A binder for this site on a type II toxin-antitoxin system RelE/ParE family toxin from Opitutaceae faced a mixed chemical problem. The surface, mostly helical with a short stretch of strand, placed aromatic and aliphatic side chains among hydroxyls and carboxylates, so greasy groups had to be covered without leaving polar ones stranded. All structures and binding effects described here were predicted by computation, and none was measured.

Target sequence: MTGKPVVALAIVSEDVQNAYDYFSARLPEGGDRFLDRYFETTDRIAINPWSYPVKFDDYHRALIPRSDFAIYYFQEKTRSVVVAVIHARRNPRLILNLARGRR

Starting nanobody: QVQLVESGGGLVQPGGSLRLSCAASGFTVSDYTMAWFRQAPGKEREGVSWLHGVQGIPTYVDSVKDRFTISRHNANNTVYLQMNMLKPEDTAIYYCAAAGRRRTRTGEESFDYWGQGTQVTVSS

This is the structural model for those sequences.
């Protein structure tokens, strides 16, 4: 296994809270189920950061199953860094600008 | 031999601040989901804030967002709850908890290790 740890930028906590609240408002345990899928997805990134395609610049996009949310991350030498967790259908230009601005 | 010890509770006036500490032994706080729960007189214990897993992502219930901040300090194996703009309805015994499983579930049934609690009283 050639994995690397996954870390998240501090601002990503706001993204995760927003998604958590979104699902909690719509389904019983919706927020908890979202977190399970988020961490399952980042575990897969940790095992192999190349499991998900690069979509722009050096940012990979990993779709979180059954959520319509995506994790955007880039790789460093010794770790992968989550830069955003946002709805997958958002305008791609806005996503790119957001990711660049957070880095 | 897991132990969680809360401290920092007390009496404070509305609008005041307190910082709760949860010193942990027998495990490393950064490996687990850590949480603060509270129980007001005559009410069921409810979750307040969680610090999820190795990434340490915080989440909060709506009633404490923007007022409370959960954090951890790995060198002293301690979790904190900074409570600002305190209101009388925040009066409760506050408990630190650690999940015995590595799941991200937020209900108290997912937490196997509990402190004894520290009293917070917000009163004029």
């Amino acid at each position: 296994m050639t994995g690397k740890p996954v870390v998240a930028l501090a601002i990503v906590s706001e993204d995760v809270q927003n998604a958590y609240d979104y699902f909690s408002a719509r389904l019983p345990e919706g927020g908890d189920r979202f977190l399970d899928r988020y961490f399952e997805t980042t575990d897969r990134i940790a095992i192999n950061p190349w499991s998900y395609p690069v979509k722009f610049d050096d940012y990979h996009r990993a779709l979180i199953p059954r959520s319509d949310f995506a994790i955007y991350y880039f790789q460093e030498k010794t770790r992968s860094v989550v830069v955003a967790v946002i709805h997958a259908r958002r305008n791609p230009r806005l996503i790119l600008n957001l990711a660049r601005g957070r880095r | 031999q897991v132990q969680l010890v809360e401290s920092g509770g007390g009496l404070v006036q509305p609008g005041g601040s307190l910082r709760l500490s949860c010193a942990a032994s027998g495990f490393t706080v950064s490996d687990y989901t850590m949480a603060w729960f509270r129980q007001a007189p005559g009410k069921e214990r409810e979750g307040v804030s969680w610090l999820h897993g190795v990434q340490g992502i915080p989440t909060y219930v709506d009633s404490v967002k923007d007022r409370f901040t959960i954090s951890r300090h790995n060198a002293n194996n301690t979790v904190y709850l900074q409570m600002n703009m305190l209101k009388p309805e925040d009066t409760a015994i506050y408990y630190c908890a650690a999940a015995g499983r590595r799941r991200t579930r937020t209900g108290e049934e997912s937490f196997d290790y509990w402190g004894q609690g520290t009293q917070v009283t917000v009163s004029s």

Numbering ran sequentially along each chain, without an antibody scheme. Each step was built on and compared with the reference, the best design up to that point. All mutations were in the nanobody, and the contact partners named were the target's.

Step 1 changed histidine 52 to arginine in CDR2, and the predicted effect was strongly negative. His52 had rested against Leu35 and Phe39, whereas the variant could not be placed reliably on the target. A long, charged side chain may have been hard to accommodate there in this background.

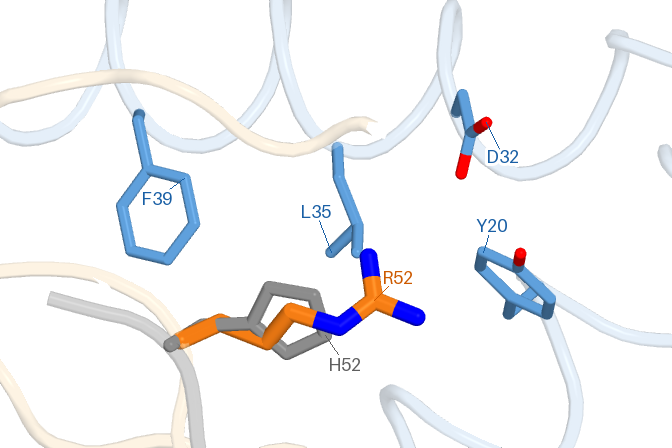
Histidine 52 to arginine near Tyr20, Asp32, Leu35 and Phe39, with the old side chain gray, the new one orange and target residues blue. These views use one predicted model apiece and draw its polar contacts as dashes; the text follows the consensus of the predictions, so the two can differ.

Step 2 combined glutamine 55 to valine and isoleucine 57 to tyrosine in CDR2 with arginine 105 to histidine in CDR3, and was predicted to diminish binding greatly. Gln55 had hydrogen-bonded to Tyr38 and Thr42, Ile57 had lain against Ser13, Val16, Tyr38 and Phe39, and Arg105 had formed salt bridges with Glu29 and Asp36. No dependable pose emerged, and no single mutation could be blamed.

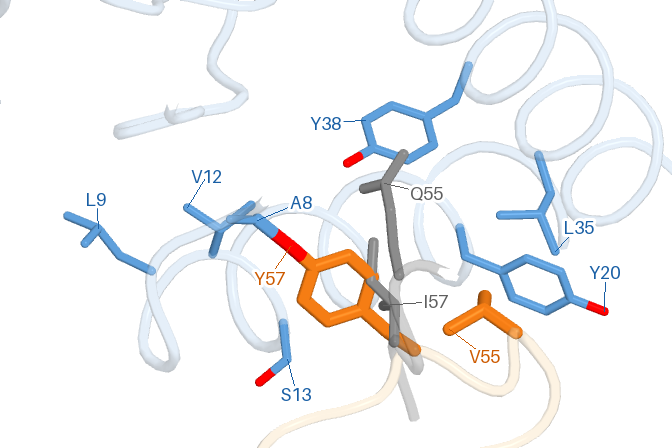
Isoleucine 57 to tyrosine and glutamine 55 to valine, with Val12, Ser13, Leu35 and Tyr38.

In step 3, glutamine 55 to tyrosine, threonine 104 to proline and arginine 105 to glutamine together had a large negative predicted effect. The binding mode became uncertain. Proline lacked the hydroxyl with which Thr104 could hydrogen-bond to Asp36, and glutamine lacked the charge of Arg105, so the hold of CDR3 on the acidic residues may have weakened.

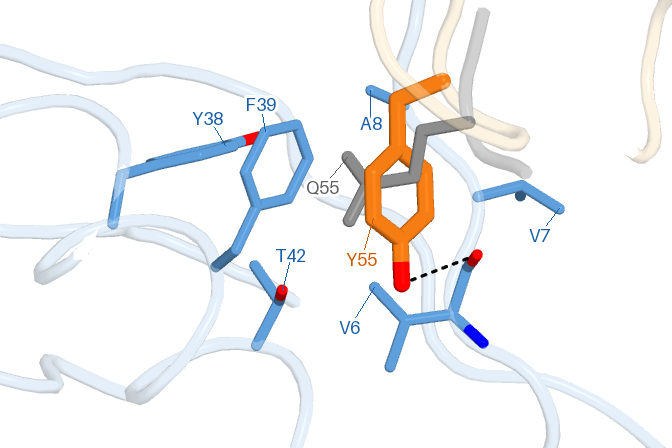
Glutamine 55 to tyrosine beside Val6, Tyr38, Phe39 and Thr42.

Step 4, proline 58 to aspartate in CDR2, was predicted to boost binding. Pro58 had simply leaned on Ser13, while Asp58 hydrogen-bonded to it through both backbone and side chain. Removing the proline ring frees a backbone NH and relaxes the chain, which plausibly helped. The binder's Gln55 also reached Val6, although His52 left Leu35 and Ile57 left Tyr38. This variant became the reference.

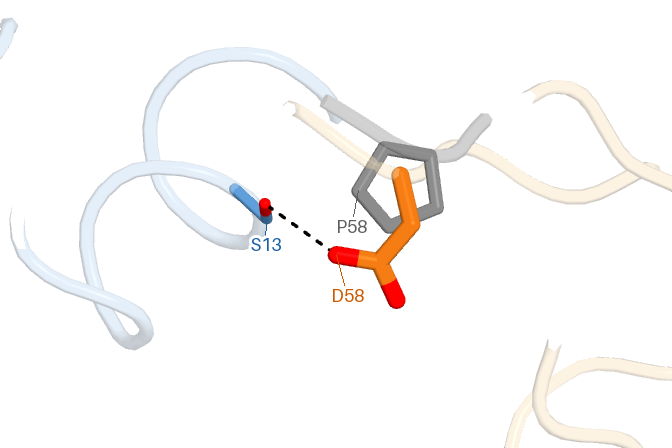
Proline 58 to aspartate next to Ser13.

For histidine 52 to valine, in step 5, the predicted effect was strongly negative. Valine kept the contact with Phe39 and added Leu35, but the binder's Thr59 lost Gln17 and its Thr104 lost Leu35. The short, branched side chain may have seated the neighboring loops less well, despite its hydrophobic match.

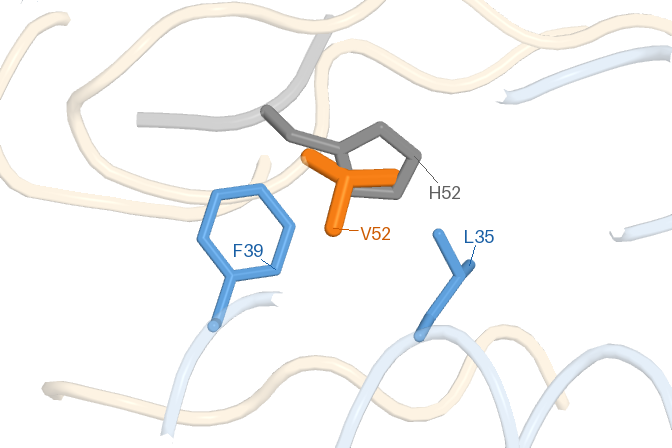
Histidine 52 to valine with Leu35 and Phe39.

Step 6 changed threonine 104 to tyrosine and was predicted to diminish binding sharply. Thr104 had fitted against Leu35 and Phe39 while hydrogen-bonding to Asp36. The variant had no well-defined pose, suggesting that a phenol ring was too large for that space.

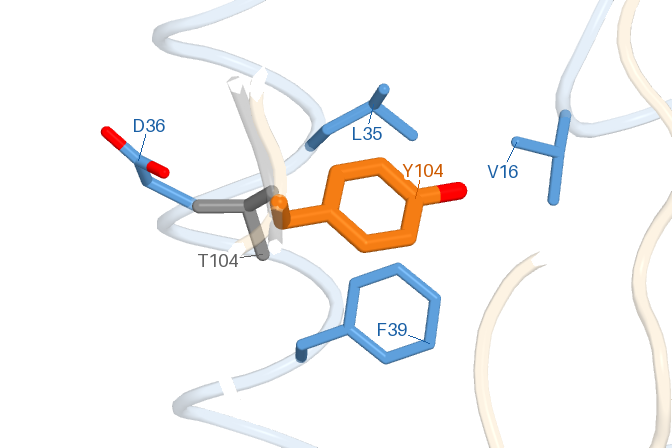
Threonine 104 to tyrosine, laid onto the earlier pose, near Leu35, Asp36 and Phe39.

Step 7 joined glutamine 55 to tyrosine, arginine 105 to tyrosine and threonine 106 to leucine, with a large negative predicted effect. Thr106 had hydrogen-bonded to Tyr20 and Asp32, which a leucine side chain cannot do, and Tyr105 had no charge to offer Glu29 or Asp36. The complex could not be modelled with confidence, and the individual costs remained unknown.

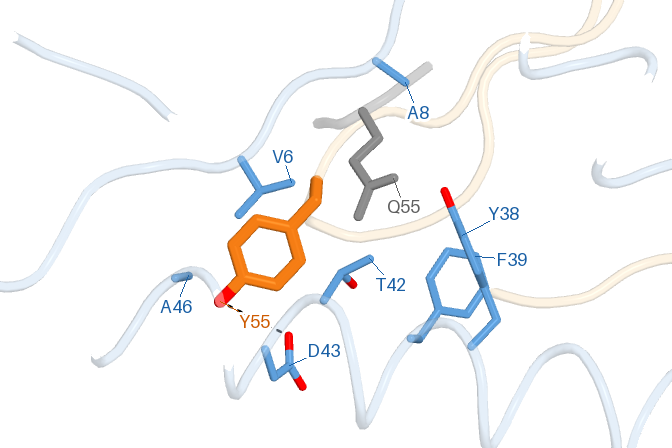
Glutamine 55 to tyrosine among Val6, Tyr38, Phe39, Thr42 and Asp43.

Glutamine 55 to isoleucine, alone in step 8, was predicted to diminish binding greatly. The hydrogen bonds to Tyr38 and Thr42 disappeared and the nanobody shifted, leaving Ile55 against Val16, Tyr38 and Phe39. The binder's Ile57 moved toward Gln17 and Tyr20, and its Asp58 lost the backbone bond to Ser13. The glutamine amide therefore appeared to hold CDR2 in register.

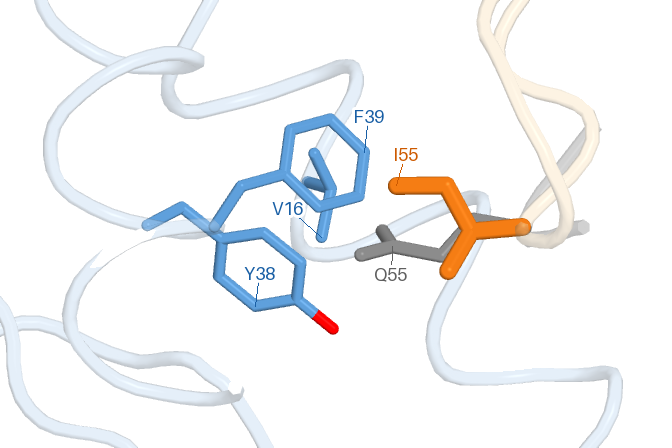
Glutamine 55 to isoleucine with Val16, Tyr38 and Phe39, the old binder laid onto the new pose.

In step 9, the predicted effect of glutamine 55 to valine, threonine 59 to arginine and arginine 105 to tyrosine was strongly negative. No trustworthy placement was found. Besides removing the amide at 55 and the charge at 105, the set put a long side chain where Thr59 had touched Gln17, and any of these could have contributed.

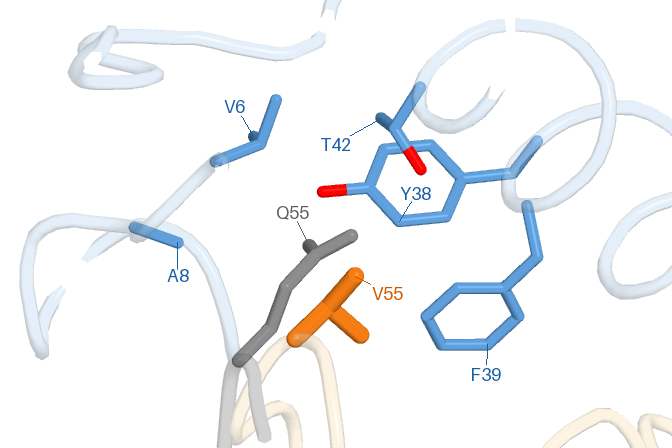
Glutamine 55 to valine, laid onto the earlier pose, near Tyr38, Phe39 and Thr42.

Step 10 introduced glutamine 55 to histidine, arginine 103 to tyrosine and threonine 106 to isoleucine, and was predicted to diminish binding markedly. The pose was unresolved. Arg103 had made no lasting contact, so disturbed hydrogen bonding at 55 and 106 seemed the likelier cause.

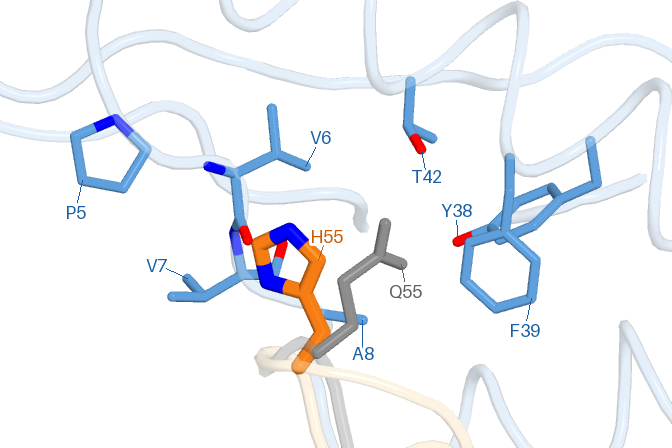
Glutamine 55 to histidine, laid onto the earlier pose, near Val6, Tyr38, Phe39 and Thr42.

Isoleucine 57 to histidine, in step 11, had a large negative predicted effect. Ile57 had nestled among Val12, Ser13, Val16 and Phe39, and the variant found no convincing position. A flat, polar imidazole probably suited this largely hydrophobic patch poorly.

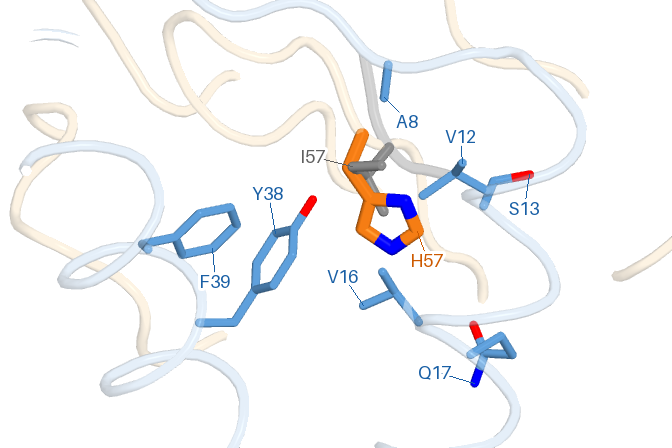
Isoleucine 57 to histidine among Val12, Ser13, Val16 and Phe39.

Step 12, glutamine 55 to leucine, was predicted to diminish binding steeply. Leucine approximates glutamine in size but cannot hydrogen-bond to Tyr38 or Thr42. The lack of a reliable pose again suggested that filling the space was insufficient.

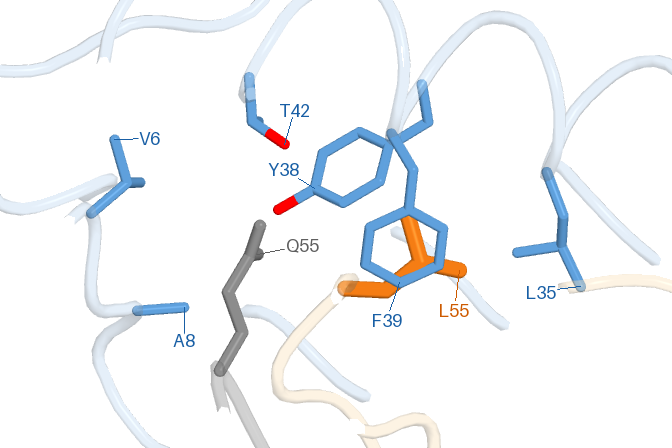
Glutamine 55 to leucine, laid onto the earlier pose, near Val6, Tyr38, Phe39 and Thr42.

Step 13 changed aspartate 58 to lysine, and the predicted effect was positive. The backbone bond to Ser13 persisted, while the side-chain bond was lost, as was the contact of the binder's Thr104 with Leu35. The contacts did not explain the gain, although a positive charge may have suited this acidic face. That oppositely charged residues both improved on proline pointed to the backbone as the shared benefit. Lys58 was carried into the reference.

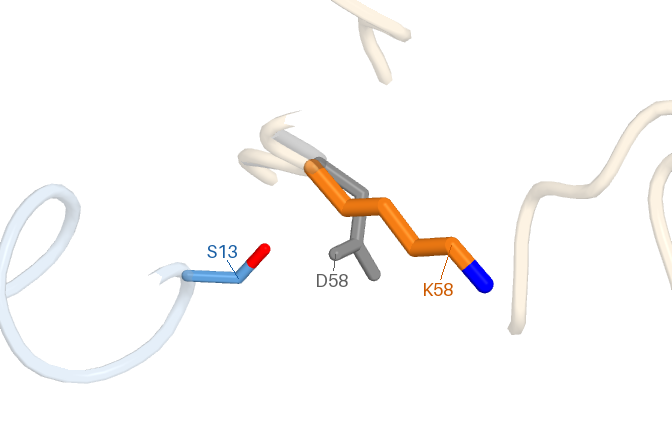
Aspartate 58 to lysine next to Ser13.

Arginine 103 to tyrosine, in step 14, left predicted binding essentially unchanged. The new ring met Phe39, the binder's Arg102 formed a salt bridge with Asp43, and its Asp62 no longer lay near the like-charged Asp21. However, Thr104 lost its own contact with Phe39, perhaps offsetting these gains. The mutation was not retained at this step.

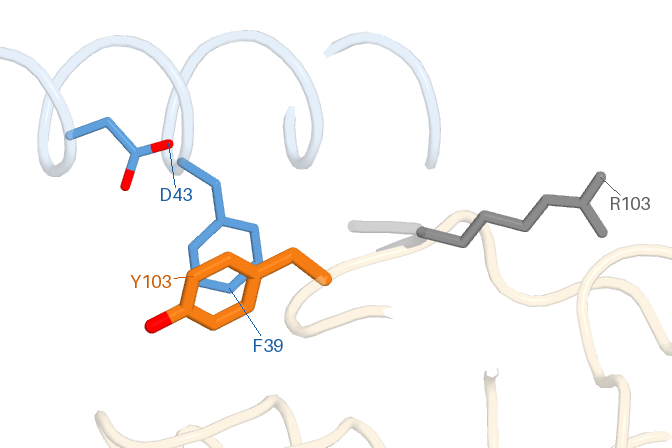
Arginine 103 to tyrosine with Phe39 and Asp43.

Step 15 combined glutamine 55 to arginine, glycine 56 to leucine and threonine 59 to isoleucine, for a strongly negative predicted effect. Arg55 kept a hydrogen bond to Thr42, paired with Asp43 and bonded backbone to backbone with Ala8, but lost Tyr38. Leu56 made a backbone bond to Ser13, which Gly56 had only grazed, and Ile59 spread from Gln17 onto Val16, Tyr20 and Leu35. The added contacts did not account for the outcome; losing the Tyr38 bond or glycine's flexibility may have outweighed them.

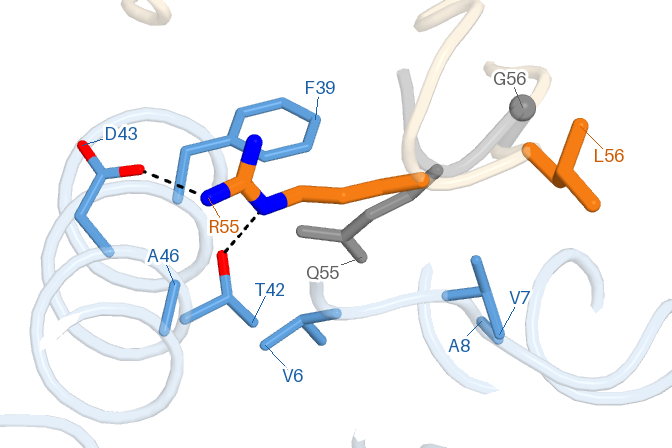
Glutamine 55 to arginine and glycine 56 to leucine, with Ala8, Phe39, Thr42 and Asp43.

Isoleucine 57 to lysine, in step 16, was predicted to diminish binding severely. No credible pose remained. Placing a charge against Val12, Val16 and Phe39 would be costly, consistent with the earlier result for histidine.

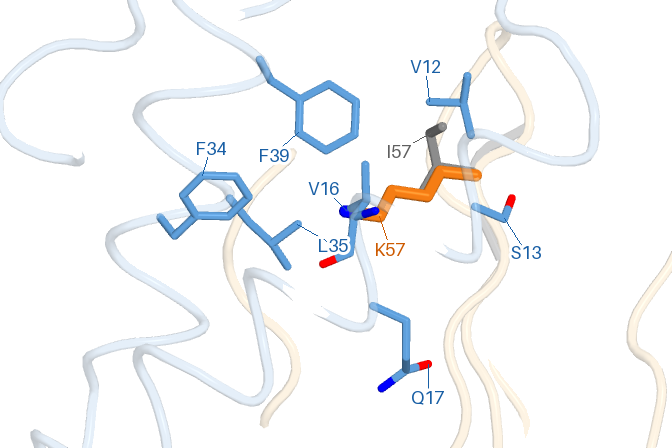
Isoleucine 57 to lysine, laid onto the earlier pose, near Val12, Ser13, Val16 and Phe39.

Step 17 repeated histidine 52 to arginine, and the predicted effect was neutral. Arginine lay against Phe39 as histidine had, while the binder's Ile57 lost Val12 and Ser13. Only Lys58 in place of proline distinguished this variant from that of step 1, suggesting that tolerance at 52 depended on the rest of the loop. The reference stayed as it was.

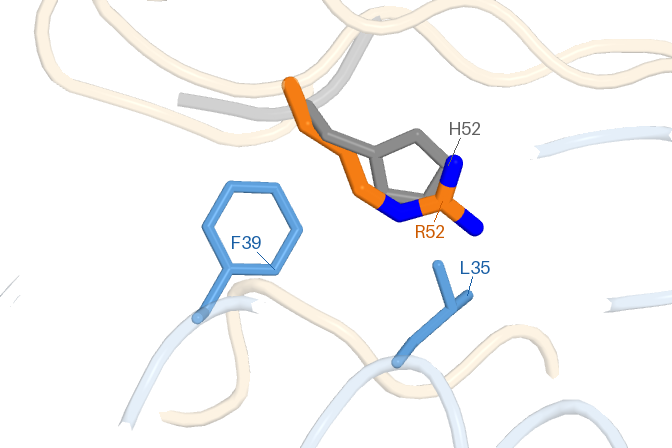
Histidine 52 to arginine with Leu35 and Phe39.

Step 18 brought together tyrosine 32 to alanine in CDR1, histidine 52 to arginine and arginine 103 to tyrosine, and was predicted to boost binding. Arg52 and Tyr103 both lay against Phe39, and the binder's Arg102 again paired with Asp43, while Ile57 lost Ser13 and Thr104 lost Phe39. Neither residue at binder position 32 touched the target consistently. Because the other mutations had each been neutral alone, the gain could have reflected an indirect effect of Ala32 or cooperation within the set. All were retained.

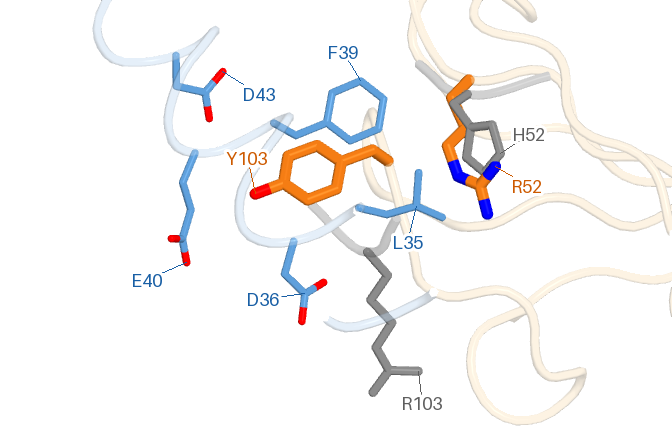
Histidine 52 to arginine and arginine 103 to tyrosine, with Leu35, Asp36, Phe39 and Asp43.

That variant was the best overall, with Ala32, Arg52, Lys58 and Tyr103 distinguishing it from the start. It had a confidently modelled interface and was predicted to bind far better than the starting nanobody.

Final sequence: QVQLVESGGGLVQPGGSLRLSCAASGFTVSDATMAWFRQAPGKEREGVSWLRGVQGIKTYVDSVKDRFTISRHNANNTVYLQMNMLKPEDTAIYYCAAAGRRYTRTGEESFDYWGQGTQVTVSS

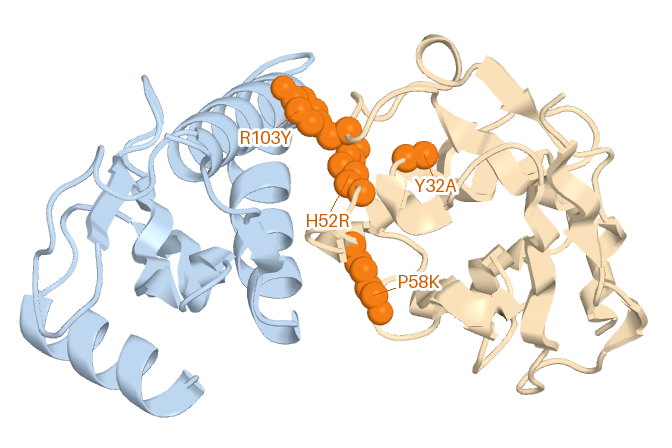
The whole final complex, with the target pale blue, the binder pale orange and the side chains that differ from the start as orange spheres.

The predictions favored a binder that surrounded the target's Phe39 and secured its polar neighbors. In CDR2, this meant glutamine at 55 for Tyr38 and Thr42, an aliphatic isoleucine at 57 for Val16 and Phe39, and a non-proline residue at 58, preferably lysine, with its backbone bonded to Ser13. Histidine or, depending on context, arginine served at 52, and tyrosine at 103 also met Phe39. The favored design further matched Asp43 with Arg102, Glu29 and Asp36 with Arg105, Tyr20 and Asp32 with Thr106, Gln17 with Thr59 and the Tyr60 backbone, and Asp21 with Lys65, although none of these binder residues was mutated alone. The predictions disfavored hydrophobic replacements at 55, histidine or lysine at 57, valine at 52, a bulky ring at 104, and every combination that replaced Arg105 or Thr106.